Scientist: Which surface of the target does this nanobody cover?

Colleague: A largely hydrophobic helix face and the loops beside it, on a bacterial response regulatory domain-containing protein. Every structure and outcome here comes from computation, and no binding has been measured.

Scientist: Here is the target: MSRILVVEDNEGNLELIRVVLEMAGYEVIGASSADVGLLAARKAHPDLILMDMHLPGMDGYEATRIIKGDKELKHIPVIAVTAVTDRTDEERVRACGCEGFIAKPVDTRSLAAQIAEFLKLGGVEPS

And here is the starting nanobody: DVQLVESGGGLVQPGGSLRLSCAASESIADAYLMAWYRQGPGEQRELVAVILKDGEIKYADSVKGRFTISRDNAKNMVYLLMSNLRPEDTAVYYCNRDNQEPWGQGTQVTVSS

Structure prediction before any mutation:
Amino acid sequence: MSRILVVEDNEGNLELIRVVLEMAGYEVIGASSADVGLLAARKAHPDLILMDMHLPGMDGYEATRIIKGDKELKHIPVIAVTAVTDRTDEERVRACGCEGFIAKPVDTRSLAAQIAEFLKLGGVEPS
Amino acid sequence: DVQLVESGGGLVQPGGSLRLSCAASESIADAYLMAWYRQGPGEQRELVAVILKDGEIKYADSVKGRFTISRDNAKNMVYLLMSNLRPEDTAVYYCNRDNQEPWGQGTQVTVSS
């Protein structure tokens, strides 16, 4: 069972993502801030991180850079969740080290399939 | 593409009940999920209840045991039965399909003594 860490400060968005992914058979760990998310990543060893890029305090871009600079965490695929509106937004997401992105508002029809593809392409098993 | 029209809100005393209705312009039988959200003054929209295509239901902890979501696919209706209402349930309530635009105008629920 693949383990997904979801970093999202909006409780409703987090619960929606949790419901959809749990129904698809994933174990979901929620974190309401980047700091909590980083702790959870070290503790739980998730197979993939969904990172809301617009978090209060430490934002998702900074959190992703920390993850990708950490020898223990950098192998974990980070997928940005953001309101990507143009090529500049995509470049920012790639530059911080994200392996992909999911546009807000999250489409519940496609979320589980998107996660499955990212797990497949991003090297999903802890080694 | 789907139009959603919420109704059934109103003013109610604490401990009271309301039944919200959501009329959809297209079939909801194939919706991956239908949901009720609410938004209080100056607050972010929060998820209240979800009913998935396979019939699985989830509630926010704050409403669990007091609210019941249901659907009538023959009428393209989703309902939210709210009981034992509290002042903190005061909000505009929205139904939504698949977490996608467009959102309706919502229906106001006000719980006050």

With each chain numbered sequentially, rather than by an antibody scheme, how do they meet?

Colleague: The target's helix presents Gly12, Glu15, Leu16, Val19, Val20 and Met23, which the binder covers with Tyr32 and Leu33 of CDR1, framework Leu47, and Leu52 and Lys58 of CDR2. The binder's CDR3 residues Asp98, Asn99 and Gln100 run along the target loop from Pro105 to Arg109, while its Gln44 hydrogen bonds to target Asn10.

Scientist: What does Asn99Ser do in CDR3?

Colleague: It ranks far lower than the parent sequence, our best design so far. Asn99 rests against target Leu16 and hydrogen bonds to the backbone of target Val106. With serine, no reliable binding pose emerges, perhaps because the shorter side chain cannot serve both partners.

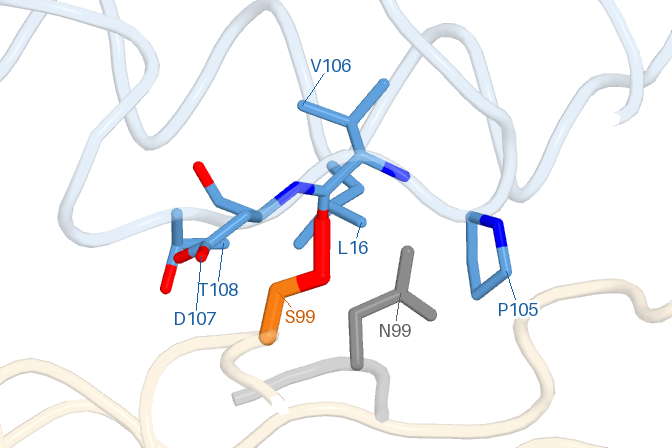
Asn99Ser near target Leu16 and Pro105 to Thr108, with the old side chain gray, the new one orange and target residues blue. Throughout, dashed lines are the polar contacts of just the one model drawn; the text counts only contacts that most of the models share.

Scientist: And a larger side chain there, Asn99Tyr?

Colleague: That is predicted to be severely damaging. The complex is too uncertain to read new contacts from, but a bulky ring probably cannot copy the way the small amide fits between target Leu16 and Val106.

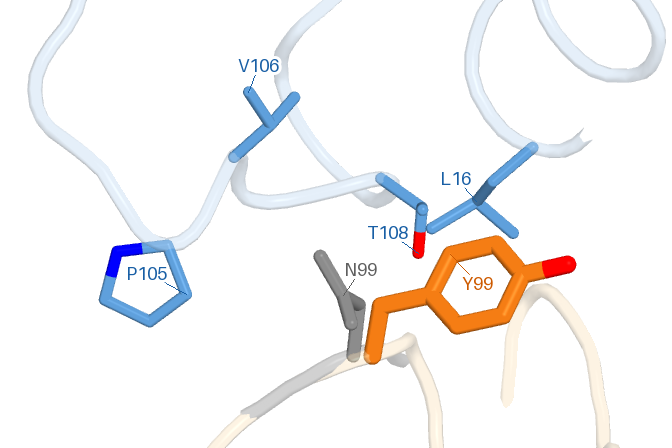
Asn99Tyr, laid onto the parent's pose, with target Leu16, Pro105, Val106 and Thr108.

Scientist: How does Lys58Phe fare in CDR2?

Colleague: It is predicted to be tolerated, ranking about level with the parent sequence. Lysine and phenylalanine both lie against target Val19, so a ring seems able to stand in for lysine's hydrocarbon stem. With no clear gain, Lys58 stays.

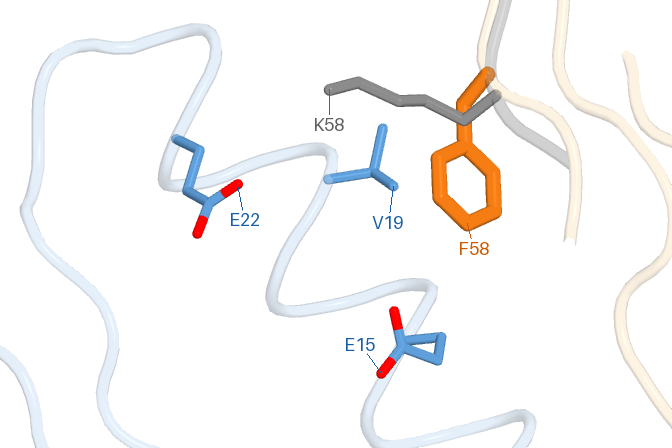
Lys58Phe beside target Glu15, Val19 and Glu22.

Scientist: What about Met34Asp in CDR1?

Colleague: This variant ranks higher and becomes the parent sequence. Neither methionine nor aspartate keeps a steady contact with the target, so the contacts don't explain the gain. An indirect effect on CDR1 is possible, though this position usually faces a nanobody's core, where a charge could cost folding stability.

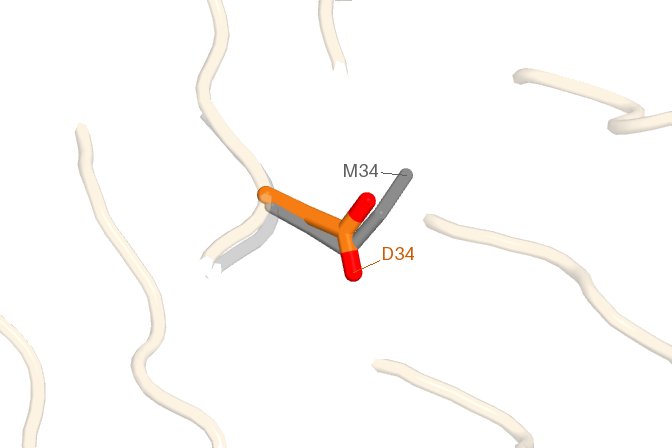
Met34Asp, with no target residue near enough to draw.

Scientist: In the same loop, what happens with Ala31Pro?

Colleague: It ranks lower, so alanine is kept. Neither residue makes a lasting contact with the target. Proline restricts the backbone and might shift the neighboring Tyr32 and Leu33, but that is conjecture.

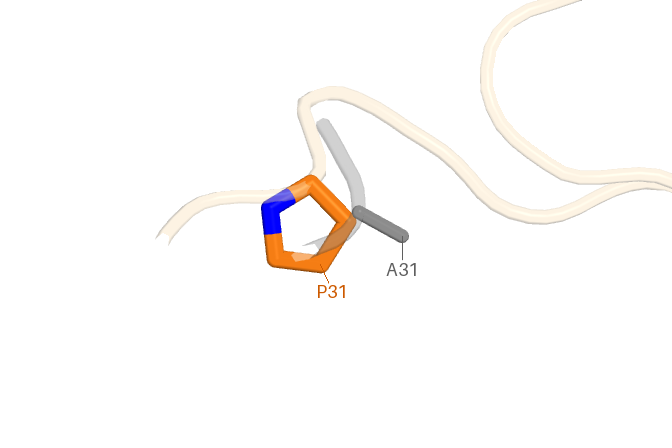
Ala31Pro, with no target residue within drawing range.

Scientist: Back in CDR3, how does Asp98Asn do?

Colleague: It is predicted to destabilize the complex greatly. In the parent sequence, Asp98 hydrogen bonds to target Thr108 through both backbone and side chain, and lies against target Arg109. Asparagine yields no dependable pose despite its similar size, which suggests that the carboxylate matters, as a hydrogen bond acceptor or as a negative charge near the arginine.

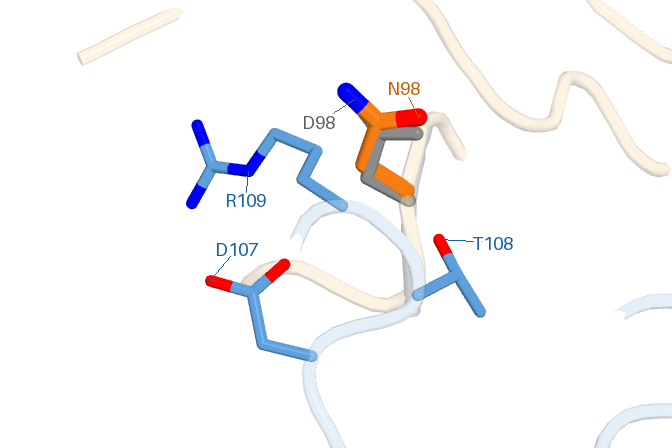
Asp98Asn, laid onto the parent's pose, with target Asp107, Thr108 and Arg109.

Scientist: And the opposite charge, Asp98Arg?

Colleague: That ranks far below the parent sequence, and the binder has no convincing placement. The replacement removes the acceptor for target Thr108 and would bring a long, positive side chain close to target Arg109. Both are plausible costs.

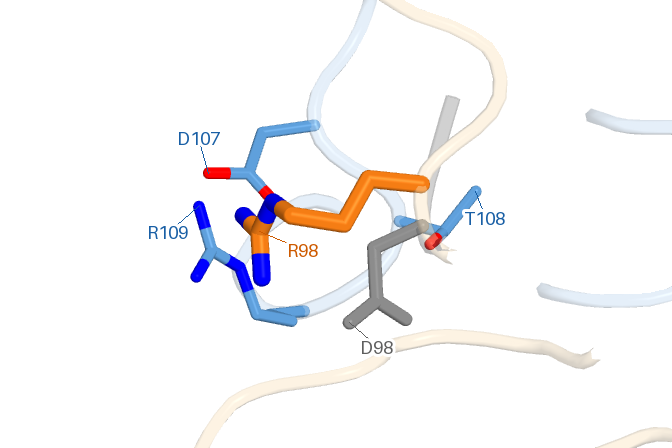
Asp98Arg, superposed on the parent's pose, beside target Asp107, Thr108 and Arg109.

Scientist: What comes of Asn99Phe?

Colleague: A large drop in rank, with the pose unresolved. Phenylalanine might suit target Leu16 chemically, but its side chain cannot hydrogen bond to the Val106 backbone. Together with serine and tyrosine, it suggests that this position needs asparagine's particular size and polarity.

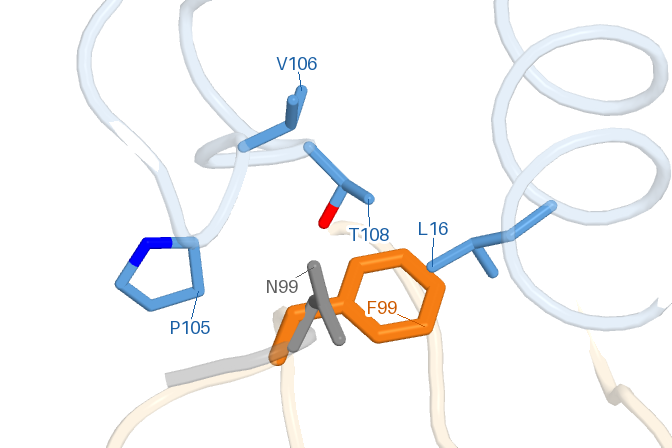
Asn99Phe, placed on the parent's pose, with target Leu16, Pro105, Val106 and Thr108.

Scientist: And next door, Gln100Phe?

Colleague: The prediction is that it strongly destabilizes the complex. Gln100 hydrogen bonds to the backbone of target Pro105 and Val106 and touches Asp107. The variant has no trustworthy pose, presumably because a nonpolar ring leaves those backbone groups without a partner.

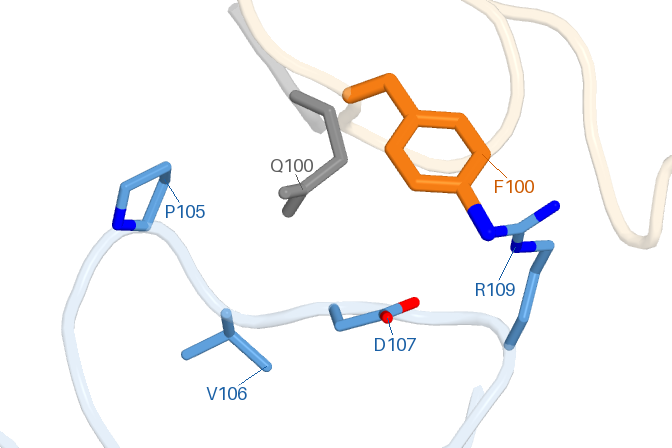
Gln100Phe near target Pro105, Val106, Asp107 and Arg109.

Scientist: How does the same ring fare as Asp98Phe?

Colleague: It ranks much lower, again without a well-defined complex. A ring can in principle stack on an arginine such as target Arg109, but that apparently does not replace aspartate's charge and its side-chain bond to target Thr108.

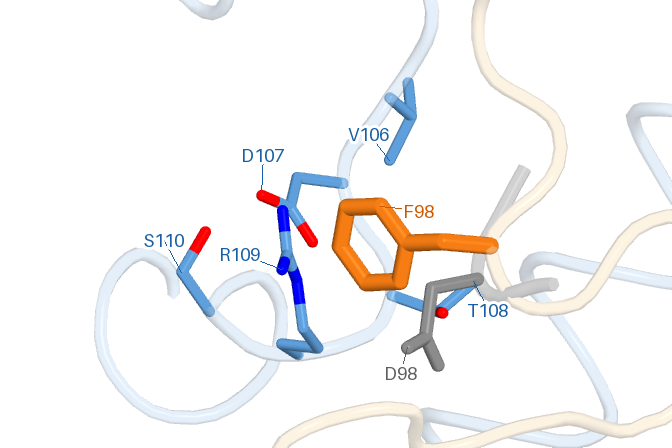
Asp98Phe, overlaid on the parent's pose, along target Val106 to Ser110.

Scientist: What does Lys58Arg do in CDR2?

Colleague: It is predicted to be advantageous, and joins Met34Asp in the parent sequence. Arginine leans on target Val19 just as lysine does. The new contacts appear elsewhere, as binder Asp30 and Asp98 each form a salt bridge with target Arg109. The binder may sit a little differently, though the local contact doesn't reveal why.

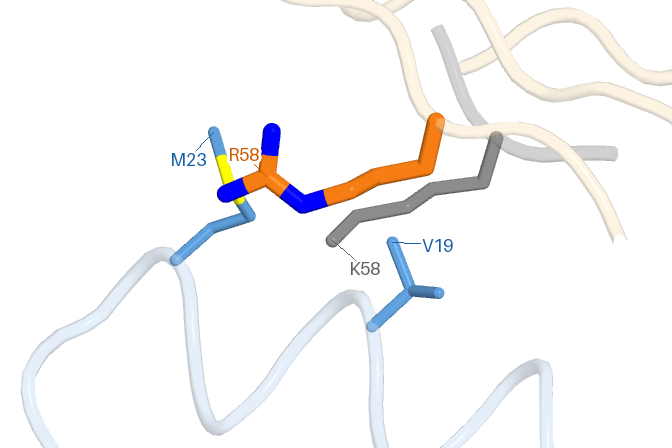
Lys58Arg with target Val19 and Met23.

Scientist: With Arg58 in place, how does Asp98Asn fare?

Colleague: It is again predicted to be very damaging, and no reliable pose is found. Asp98 now has a salt bridge to target Arg109 as well as its bonds to Thr108, and a neutral amide cannot form that bridge. Seeing this in two backgrounds strengthens the case for the carboxylate.

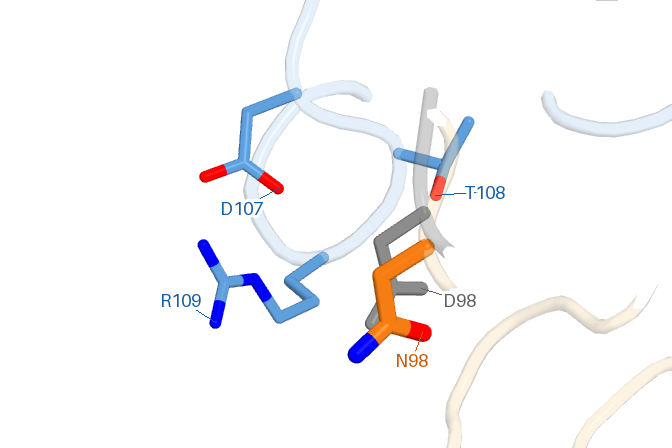
Asp98Asn, laid onto the parent's pose, next to target Asp107, Thr108 and Arg109.

Scientist: What about Val50Leu in CDR2?

Colleague: The variant ranks lower, so valine stays. Both side chains touch target Val19, but the surroundings rearrange. Binder Leu47 gains target Gly12 and loses Leu16, binder Leu52 gains Val19, and binder Asp54 takes over from Glu56 against Met23. The salt bridge from binder Asp30 to target Arg109 also disappears. The longer side chain may nudge the binder into a poorer fit on the helix.

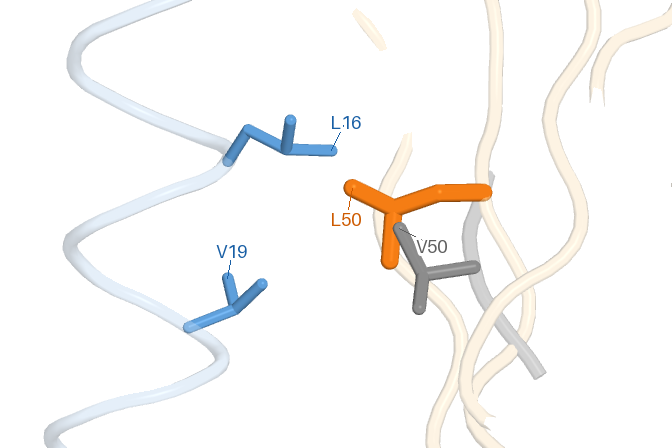
Val50Leu beside target Leu16 and Val19.

Scientist: And removing a side chain, with Asp98Gly?

Colleague: That falls far down the ranking, leaving the pose uncertain. Glycine could still offer a backbone hydrogen bond to target Thr108, but it loses the side-chain bond and the pairing with Arg109, and may loosen the loop. Since small, similar-sized and large replacements all rank so low, crowding alone is an unlikely explanation.

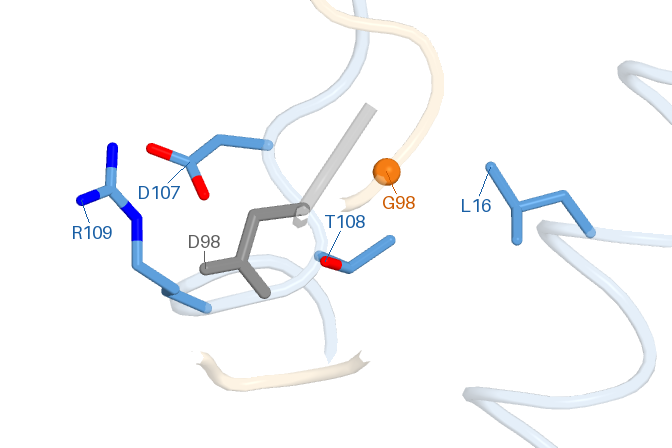
Asp98Gly, set on the parent's pose, with target Leu16, Asp107, Thr108 and Arg109.

Scientist: How does Leu52Phe do in CDR2?

Colleague: It is predicted to stabilize the complex and is carried forward. In the parent sequence, Leu52 reaches only target Met23, whereas phenylalanine spreads across Val19, Val20 and Met23. Covering more of this hydrophobic patch likely accounts for the gain, which comes even though binder Asp30 loses its salt bridge to target Arg109.

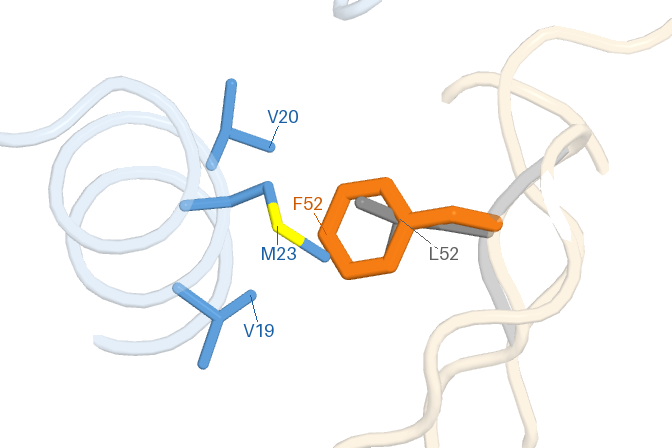
Leu52Phe with target Val19, Val20 and Met23.

Scientist: What does Ala31Pro do in this background?

Colleague: The rank is essentially unchanged, and the replacement is not kept. As before, neither residue steadily touches the target. Its earlier cost seems to depend on the rest of the sequence, for reasons the contacts don't show.

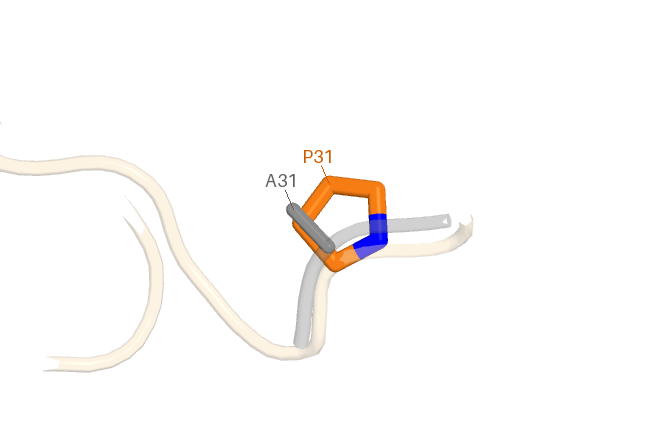
Ala31Pro, with no target residue close enough to show.

Scientist: Which design comes out best overall?

Colleague: The one carrying Met34Asp, Leu52Phe and Lys58Arg. It ranks far higher than the start, and its interface is predicted with confidence. Its sequence is: DVQLVESGGGLVQPGGSLRLSCAASESIADAYLDAWYRQGPGEQRELVAVIFKDGEIRYADSVKGRFTISRDNAKNMVYLLMSNLRPEDTAVYYCNRDNQEPWGQGTQVTVSS

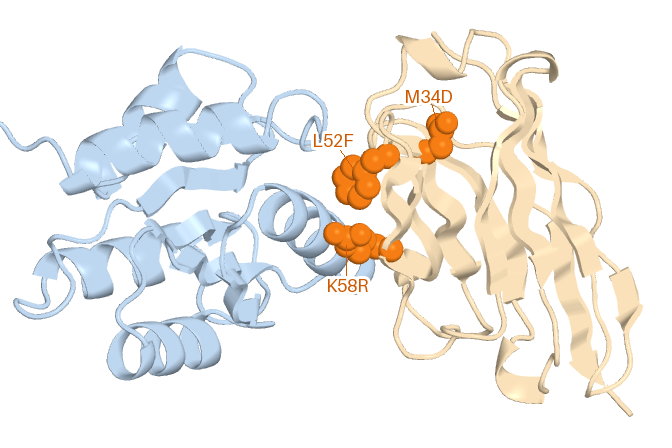
The final complex, with the target pale blue, the binder pale orange and the side chains that differ from the start as orange spheres.

Scientist: So what does this target want from a binder?

Colleague: The predictions favor precise polar partners for its loop. That means binder Asp98 beside target Thr108 and Arg109, and the amides of Asn99 and Gln100 bonding to the backbone at target Val106. Every replacement tried at these positions is predicted to be severely damaging, so avoid aromatic rings at all three, shortening Asn99, or removing the charge of Asp98.

On the helix, they favor well-fitted hydrophobic cover: binder Phe52 over target Val19, Val20 and Met23, with valine rather than leucine at binder position 50. Arginine is preferred at binder position 58, against Val19, although lysine and phenylalanine make that contact too. Binder Tyr32, Leu33 and Leu47 complete the cover of target Leu16 and Val20, but their replacement is untested. Away from the interface, the predictions favor Asp34 for unclear reasons and show no benefit from proline at position 31.